User: The target is an HTH cro/C1-type domain-containing protein from Bacillaceae.

Target sequence: MEFGPILRKMRKSAGLSQEDMAHELHMSISNISRLETGKYELKAIDLLNWVNVTGSQEVLAAMVLGVDVGMLQHALDLISTMAVGFIGGIINGFF

Starting nanobody, numbered sequentially along the chain: DVQLVESGGGLVQPGGSLRLSCAASESIVSLYPMAWYRQGPGEQRELVAVIFPRGTTKYADSVKGRFTISRDNAKNMVYLLMSNLRPEDTAVYYCNRRNGEPWGQGTQVTVSS

Backbone model:
């Protein structure tokens, strides 16, 4: 529990109300609330849209590193640019 | 990287108006929150206004009611209409994706009698 509070912090840091966020994501206010309280499963596309609307790409990078630190460290030991390419692909692939 | 070119700055009297323009090289900017920032002499760059992809706008308290941010996605343009300008609005104005890098050259706005 995770991603709900982080989503809320991203929204608040952008100066957006839940109503603003609902409008920007083309979602209902109740769906926004359920994502922020962890009652909905967070899909990858929802996270990327959230990051994009709030301009919080640095938070996405931190979440990827924090969630997959062991995997990223192994990959970096073997292939020095893999983690950077993966993050760049996420950012560029949806934008 | 997307190229962003600011223009429309100049010298204006207090109480005057200017419209700043930000030309983007790619239409992908319509998917991001776009913002105007400004930096006065010896000051840190500060956020002035943001326009979000579906039209939500937010403003710094110091410019609320005087400045209007807008965008024209068909032309890949972001605008800042500045009204009732004051000497403290003197700064270099920059356009960027919210929390984006790198920064362009900016456009100078000078409010002086």

Model: Every structure and outcome here is a computed prediction, and none is a laboratory measurement.

User: The first trial puts R54→S and T56→S into the binder's CDR2. What happens?

Model: The pair is predicted to destabilize the complex greatly, and no reliable pose emerges. In the reference, the starting design, R54 makes backbone hydrogen bonds to target H23 and E24, lies against E24 and H26, and hydrogen bonds H26. Binder T56 hydrogen bonds target E24 and rests against it and D20. Serines probably cover too little of this surface.

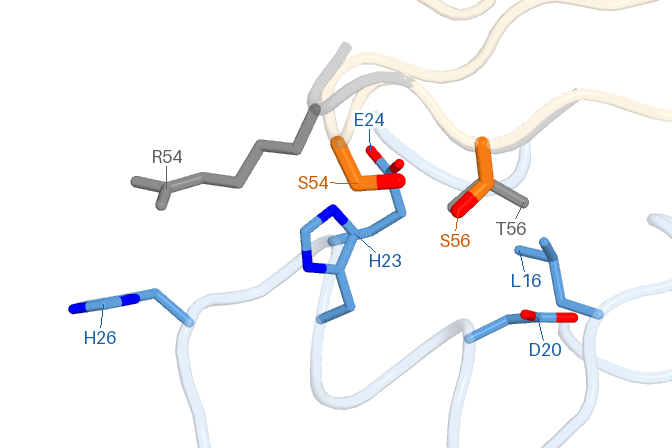
R54→S and T56→S near target D20, H23, E24 and H26, with old side chains gray, new ones orange and target residues blue. The close-ups each come from a single predicted structure, whose polar contacts are dashed; a bond that most other predictions lack is treated as absent in the text.

User: What about Y32→I in CDR1 with P53→R in CDR2?

Model: That gives a predicted loss. Binder Y32 only grazes target N52 and F95, and isoleucine grazes just N52. Where proline brushes target E24, arginine makes a backbone hydrogen bond to it. The pose shifts, bringing binder K58 against target L16. These added contacts leave the loss unexplained.

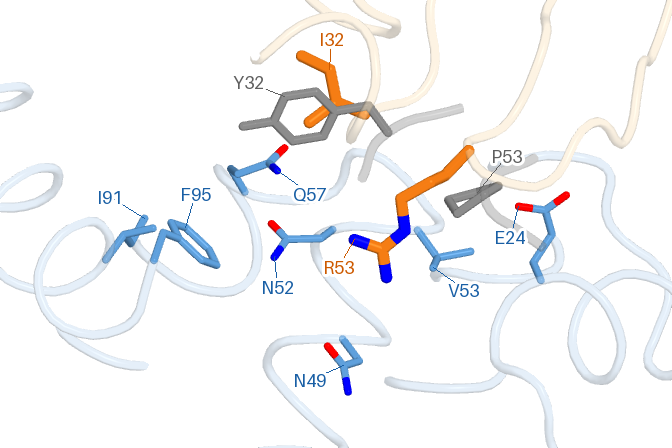
P53→R and Y32→I with target E24, N52 and F95.

User: And F52→Y with P53→L, both in CDR2?

Model: They are predicted to destabilize the complex. Binder F52 nestles among target A14, L16, E24 and V53. In a shifted pose, tyrosine hydrogen bonds the A14 backbone but loses V53. The leucine meets target N52 and V53 and makes a backbone hydrogen bond to E24. A hydroxyl may suit this largely nonpolar patch poorly, though either mutation could be responsible.

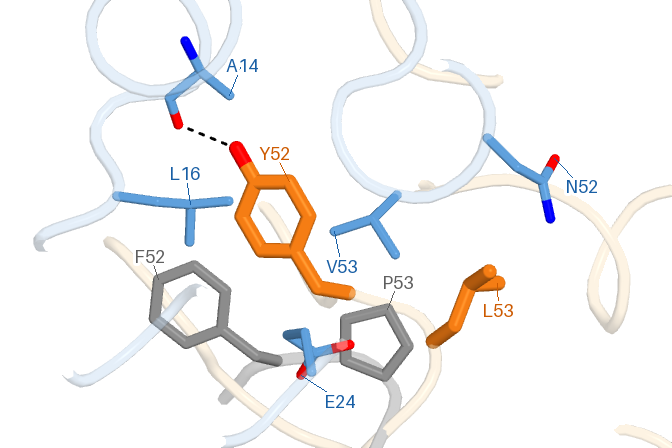
F52→Y and P53→L with target A14, L16, E24, N52 and V53.

User: How does the binder fare with R54→S and K58→R?

Model: The predicted loss is large, with no dependable pose. Binder K58 forms a salt bridge with target D20, which arginine could in principle keep. That casts suspicion on removing R54 from target H23, E24 and H26, without isolating it.

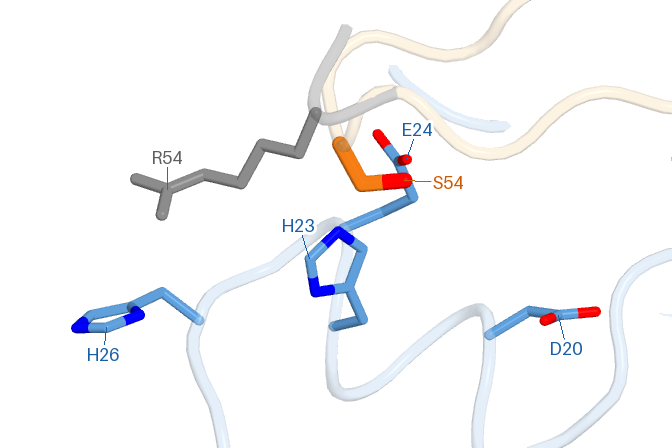
R54→S beside target D20, H23, E24 and H26.

User: Suppose R54→S comes with R97→S in CDR3.

Model: Strong destabilization is predicted, and the binder cannot be placed with confidence. Its R97 hydrogen bonds target Q57, a reach serine probably lacks. Shortening both arginines may weaken the hold of CDR2 and CDR3 at once.

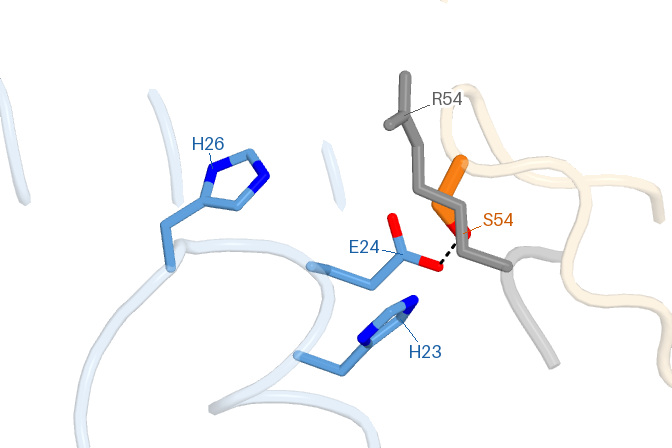
R54→S with target H23, E24 and H26.

User: What do P53→N and T56→H do?

Model: They bring a large predicted loss and an uncertain pose. Binder P53 hardly meets target E24, whereas T56 fits against it and hydrogen bonds through both backbone and side chain. A histidine ring may not reproduce that fit, and replacing proline may loosen CDR2.

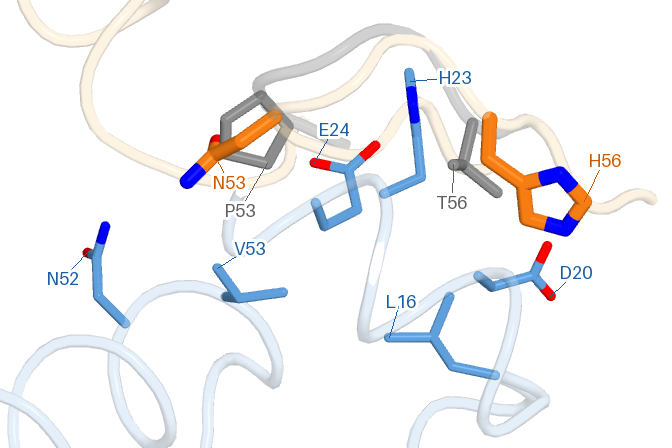
T56→H and P53→N near target D20, E24, N52 and V53.

User: Next is R54→Y, with R98→S in CDR3.

Model: This pair is predicted to destabilize the complex severely, leaving no trustworthy pose. Binder R98 lies against target A14 and hydrogen bonds the backbone of S13 and T54, which serine is probably too short to do. Tyrosine offers bulk at binder position 54, but lacks arginine's flexibility and positive charge beside acidic target E24.

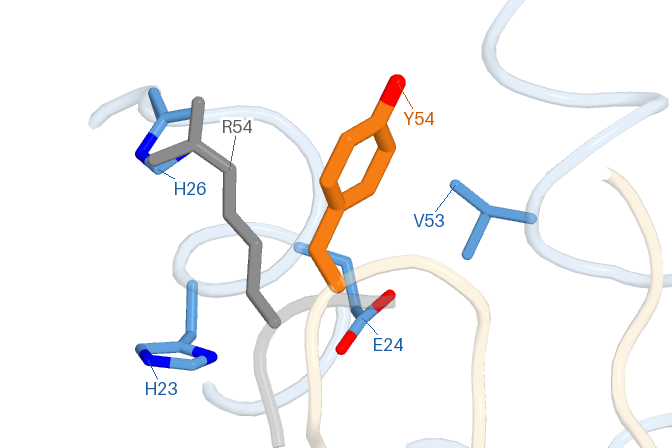
R54→Y with target H23, E24 and H26.

User: How about G55→Y in CDR2 and E101→Q in CDR3?

Model: These are predicted to stabilize the complex, and both carry forward into a new reference. Binder Y55 keeps glycine's backbone hydrogen bond to target E24, and neither glutamate nor glutamine at 101 has a lasting target contact. The pose shifts, but the contacts do not explain the gain or show which mutation provides it.

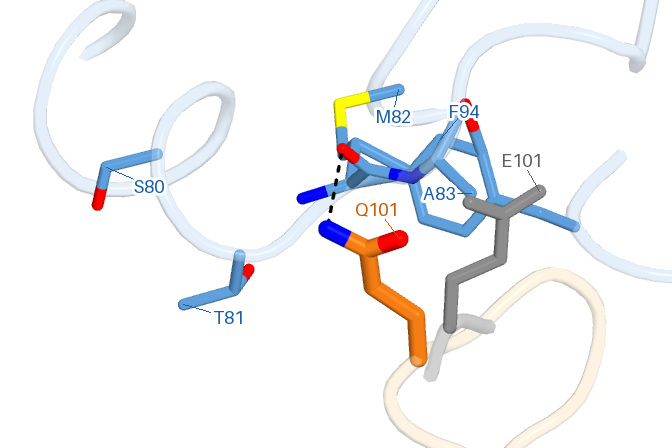
E101→Q with target S80, T81, M82 and F94.

User: On that reference, what comes of P33→A in CDR1 and R98→Y?

Model: A predicted gain, so both join the reference. Binder P33 rests on target V53, while alanine forms a backbone-to-backbone hydrogen bond with target N52, plausibly through the amide hydrogen that proline lacks. Tyrosine trades arginine's hydrogen bonds to the target backbone for packing on A14 and T54.

The pose also moves. Binder P53 settles on target V53, binder K58 hydrogen bonds the target G15 backbone, and binder R97 bonds to target Q57 as it does in the starting design. Binder T56 comes off target D20. Neither mutation can take the credit alone.

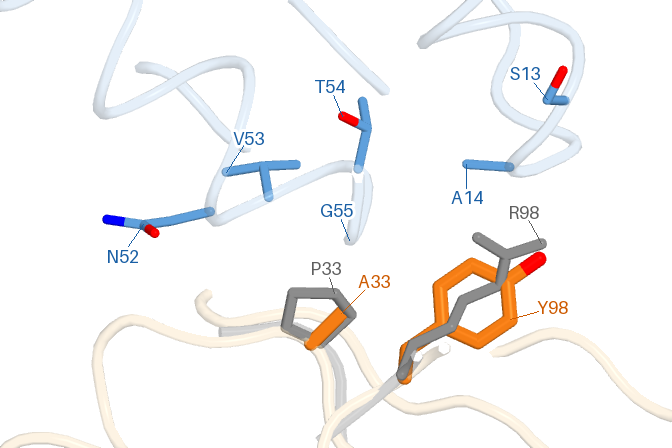
R98→Y and P33→A with target S13, A14, N52, V53 and T54.

User: What follows from P53→V with N99→I in CDR3?

Model: The complex is predicted to be much less stable, with no reliable pose. Binder P53 now sits against target V53, and binder N99 hydrogen bonds the backbone of target G55, in a loop. Isoleucine's side chain cannot make that bond, and valine lacks the ring with which proline constrains CDR2.

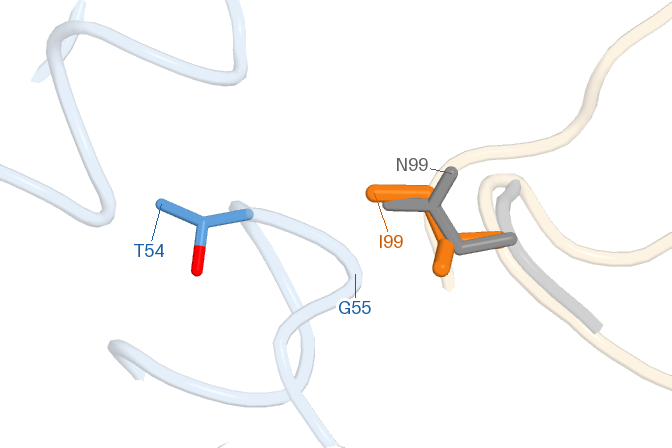
N99→I beside target T54 and G55.

User: And P53→I with N99→D?

Model: Again the predicted loss is large and the pose unresolved. Aspartate matches asparagine in size but cannot donate a side-chain hydrogen bond, which may matter at the target G55 backbone. Losing the binder proline that lies on target V53 could contribute too.

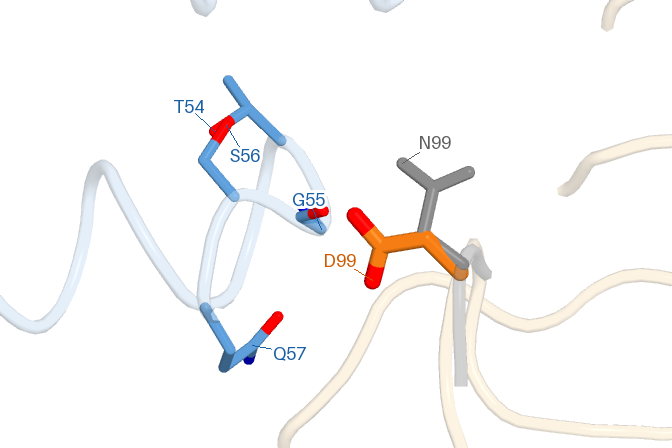
N99→D near target T54, G55, S56 and Q57.

User: What if F52→I is paired with N99→E?

Model: Severe destabilization is predicted, without a credible pose. Isoleucine is nonpolar but may not span target A14, L16, E24 and V53 as the phenylalanine ring does. Glutamate, like the other replacements for binder N99, has no side-chain donor to offer target G55.

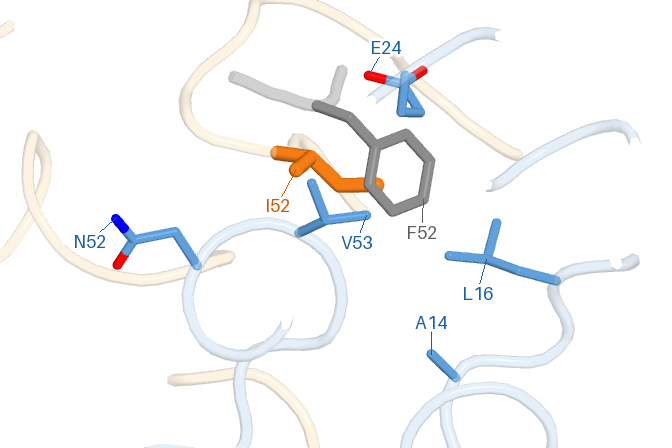
F52→I among target A14, L16, E24 and V53.

User: How do P53→E and R54→M turn out together?

Model: They produce a large predicted loss. In place of proline's contact with target V53, glutamate hydrogen bonds target N52 and makes a backbone bond to E24, but also brings its negative charge close to E24. Methionine keeps arginine's backbone bonds and its packing on target H23, E24 and H26, yet loses the H26 hydrogen bond.

As the pose shifts, binder L31, T56 and K58 gain contacts with target N52, D20 and G15, respectively. Binder A33 and Y55 lose their backbone bonds, and R97 stops packing on target Q57. Charge repulsion is a plausible contributor.

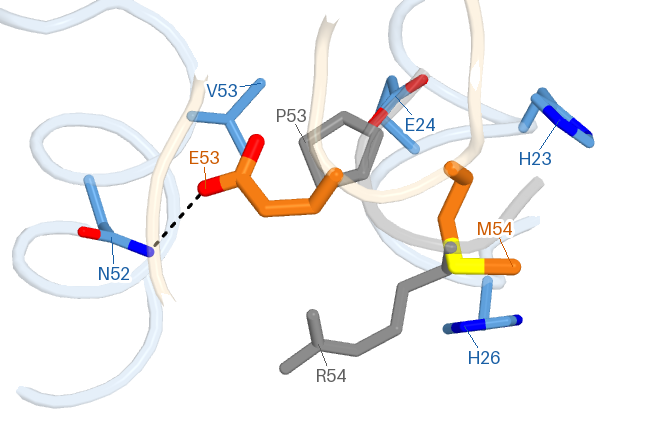
R54→M and P53→E with target H23, E24, H26 and N52.

User: What about R54→S with Y98→H?

Model: The prediction is a steep loss of stability, with no pose to trust. Histidine is smaller and more polar than tyrosine, so it may cover target A14 and T54 less well. However, R54→S accompanies large losses with other partners too, so histidine's share is unclear.

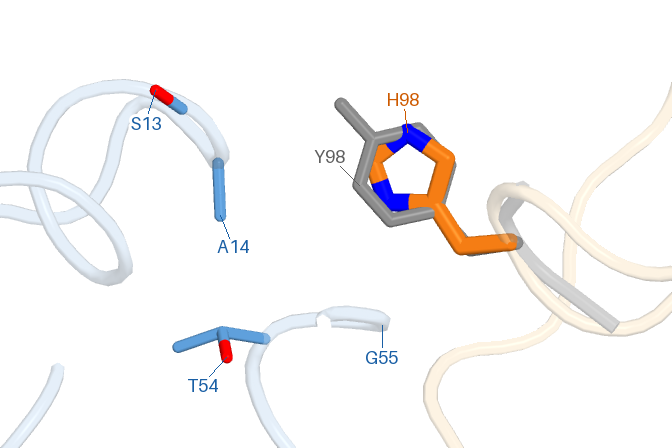
Y98→H near target S13, A14, T54 and G55.

User: And Y32→E with Y98→K?

Model: Together they are predicted to destabilize the complex greatly. In the reference, binder Y32 leans on target N52 and Y98 on target A14 and T54. Glutamate merely skims N52, and lysine A14. Binder T56 regains target D20, but binder A33 loses its bond to N52, and R97 its packing on target Q57. These flexible, charged side chains seem poor substitutes for the rings.

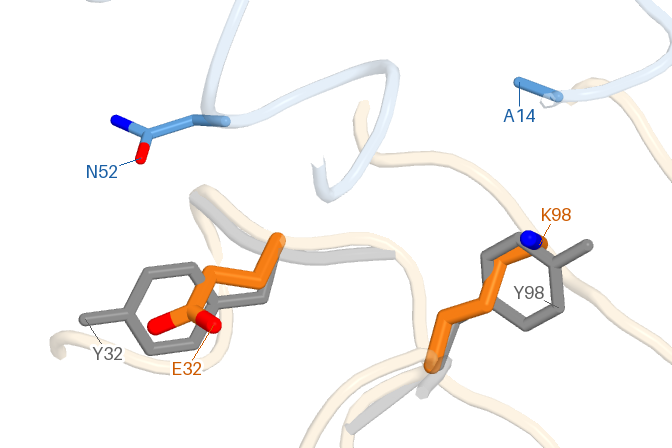
Y98→K and Y32→E with target A14 and N52.

User: What is the result of R54→N and T56→V?

Model: A large predicted loss, and the pose is uncertain. Valine has threonine's shape without the hydroxyl that bonds to target E24. Asparagine is polar, but probably too short to lie along target H23, E24 and H26 as arginine does.

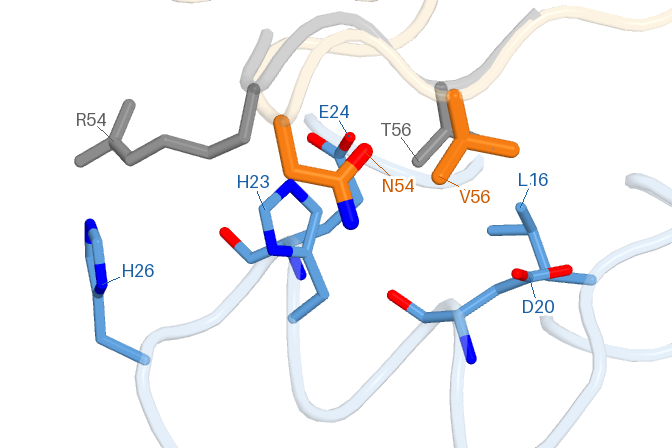
R54→N and T56→V near target H23, E24 and H26.

User: What happens with L31→R and Y32→W in CDR1?

Model: The pair is predicted to stabilize the complex, and the reference takes on both. Arginine, like leucine, only brushes target N52 and V53. Tryptophan rests on N52 as tyrosine does. Its broader ring may cover that residue better, but the unchanged contacts leave the cause open.

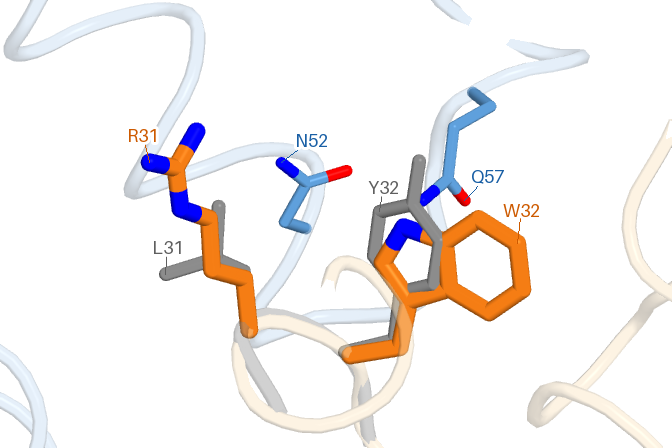
Y32→W and L31→R with target N52 and Q57.

User: How about Y55→P with Y98→W?

Model: The predicted loss is large, and no convincing pose forms. Binder Y55 makes a backbone hydrogen bond to target E24, as glycine does there, but proline cannot donate one and may bend CDR2. Tryptophan could also be too bulky against target A14 and T54.

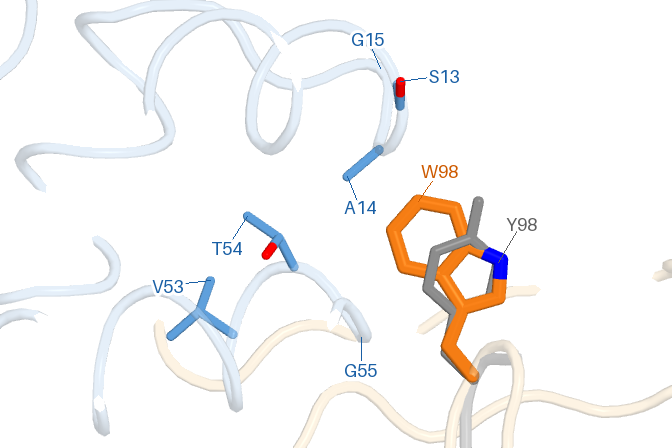
Y98→W near target A14, V53, T54 and G55.

User: And G100→S with Q101→Y in CDR3?

Model: These are predicted to destabilize the complex strongly. Binder G100 just skims target E58, and binder Q101 skims target E58, Q73 and D77. Serine adds a hydrogen bond to target Q57, and tyrosine lies on target T81 and M82. Binder R97 gains a bond to target N52, and Y98 a backbone bond to Q57.

However, R97 loses its Q57 hydrogen bond and its salt bridge with target E58, and binder W32 comes off N52. The new contacts apparently fail to make up for those displaced.

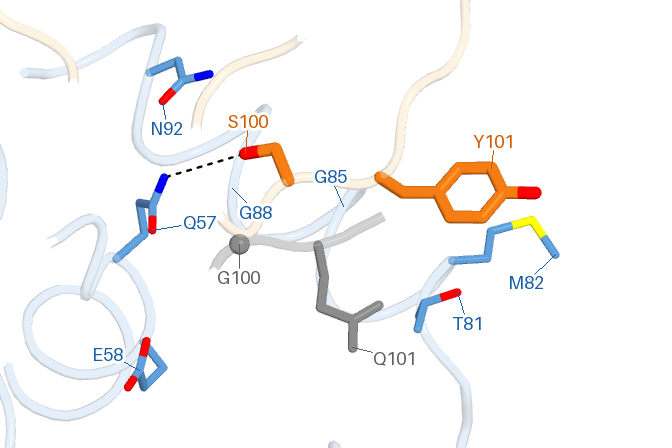
Q101→Y and G100→S with target Q57, E58, T81 and M82.

User: Which design is best overall?

Model: The one carrying L31→R, Y32→W, P33→A, G55→Y, R98→Y and E101→Q. It shows a large predicted gain over the start, and its interface is modelled with confidence.

Final sequence: DVQLVESGGGLVQPGGSLRLSCAASESIVSRWAMAWYRQGPGEQRELVAVIFPRYTTKYADSVKGRFTISRDNAKNMVYLLMSNLRPEDTAVYYCNRYNGQPWGQGTQVTVSS

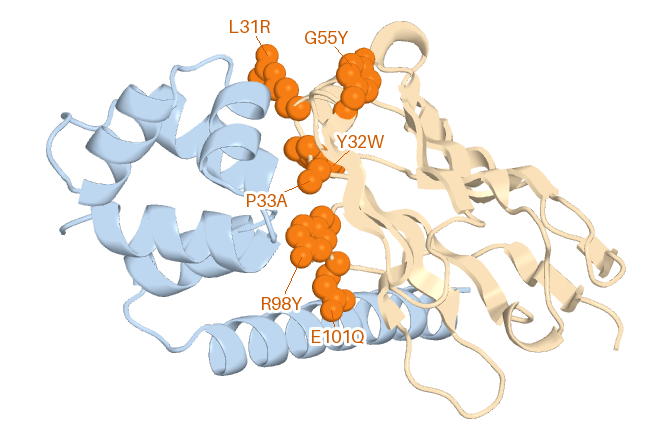
The whole final complex, with the target pale blue, the binder pale orange and side chains that differ from the start as orange spheres.

User: What does this target want from a binder?

Model: The predictions favor a CDR2 fitted around target E24, with binder positions 54 to 56 making backbone hydrogen bonds to it. They favor a long, positive R54 along target H23 and E24, and the small T56 with its hydroxyl on E24. Binder F52 supplies a nonpolar ring for target A14, L16, E24 and V53, P53 rests on V53, and K58 supplies a positive charge for target D20.

In CDR1, they favor an aromatic ring at 32 against target N52, and alanine at 33 with its backbone free to bond there. In CDR3, they favor R97 for target Q57 and E58, Y98 against target A14 and T54, and the N99 amide for the target G55 backbone.

They disfavor replacing binder R54, P53 or N99, placing negative charge beside target E24, putting proline at binder 55, swapping the rings at 32 and 98 for charged side chains, and adding contacts that displace R97. Because every trial pairs mutations, each preference for a single position remains an inference.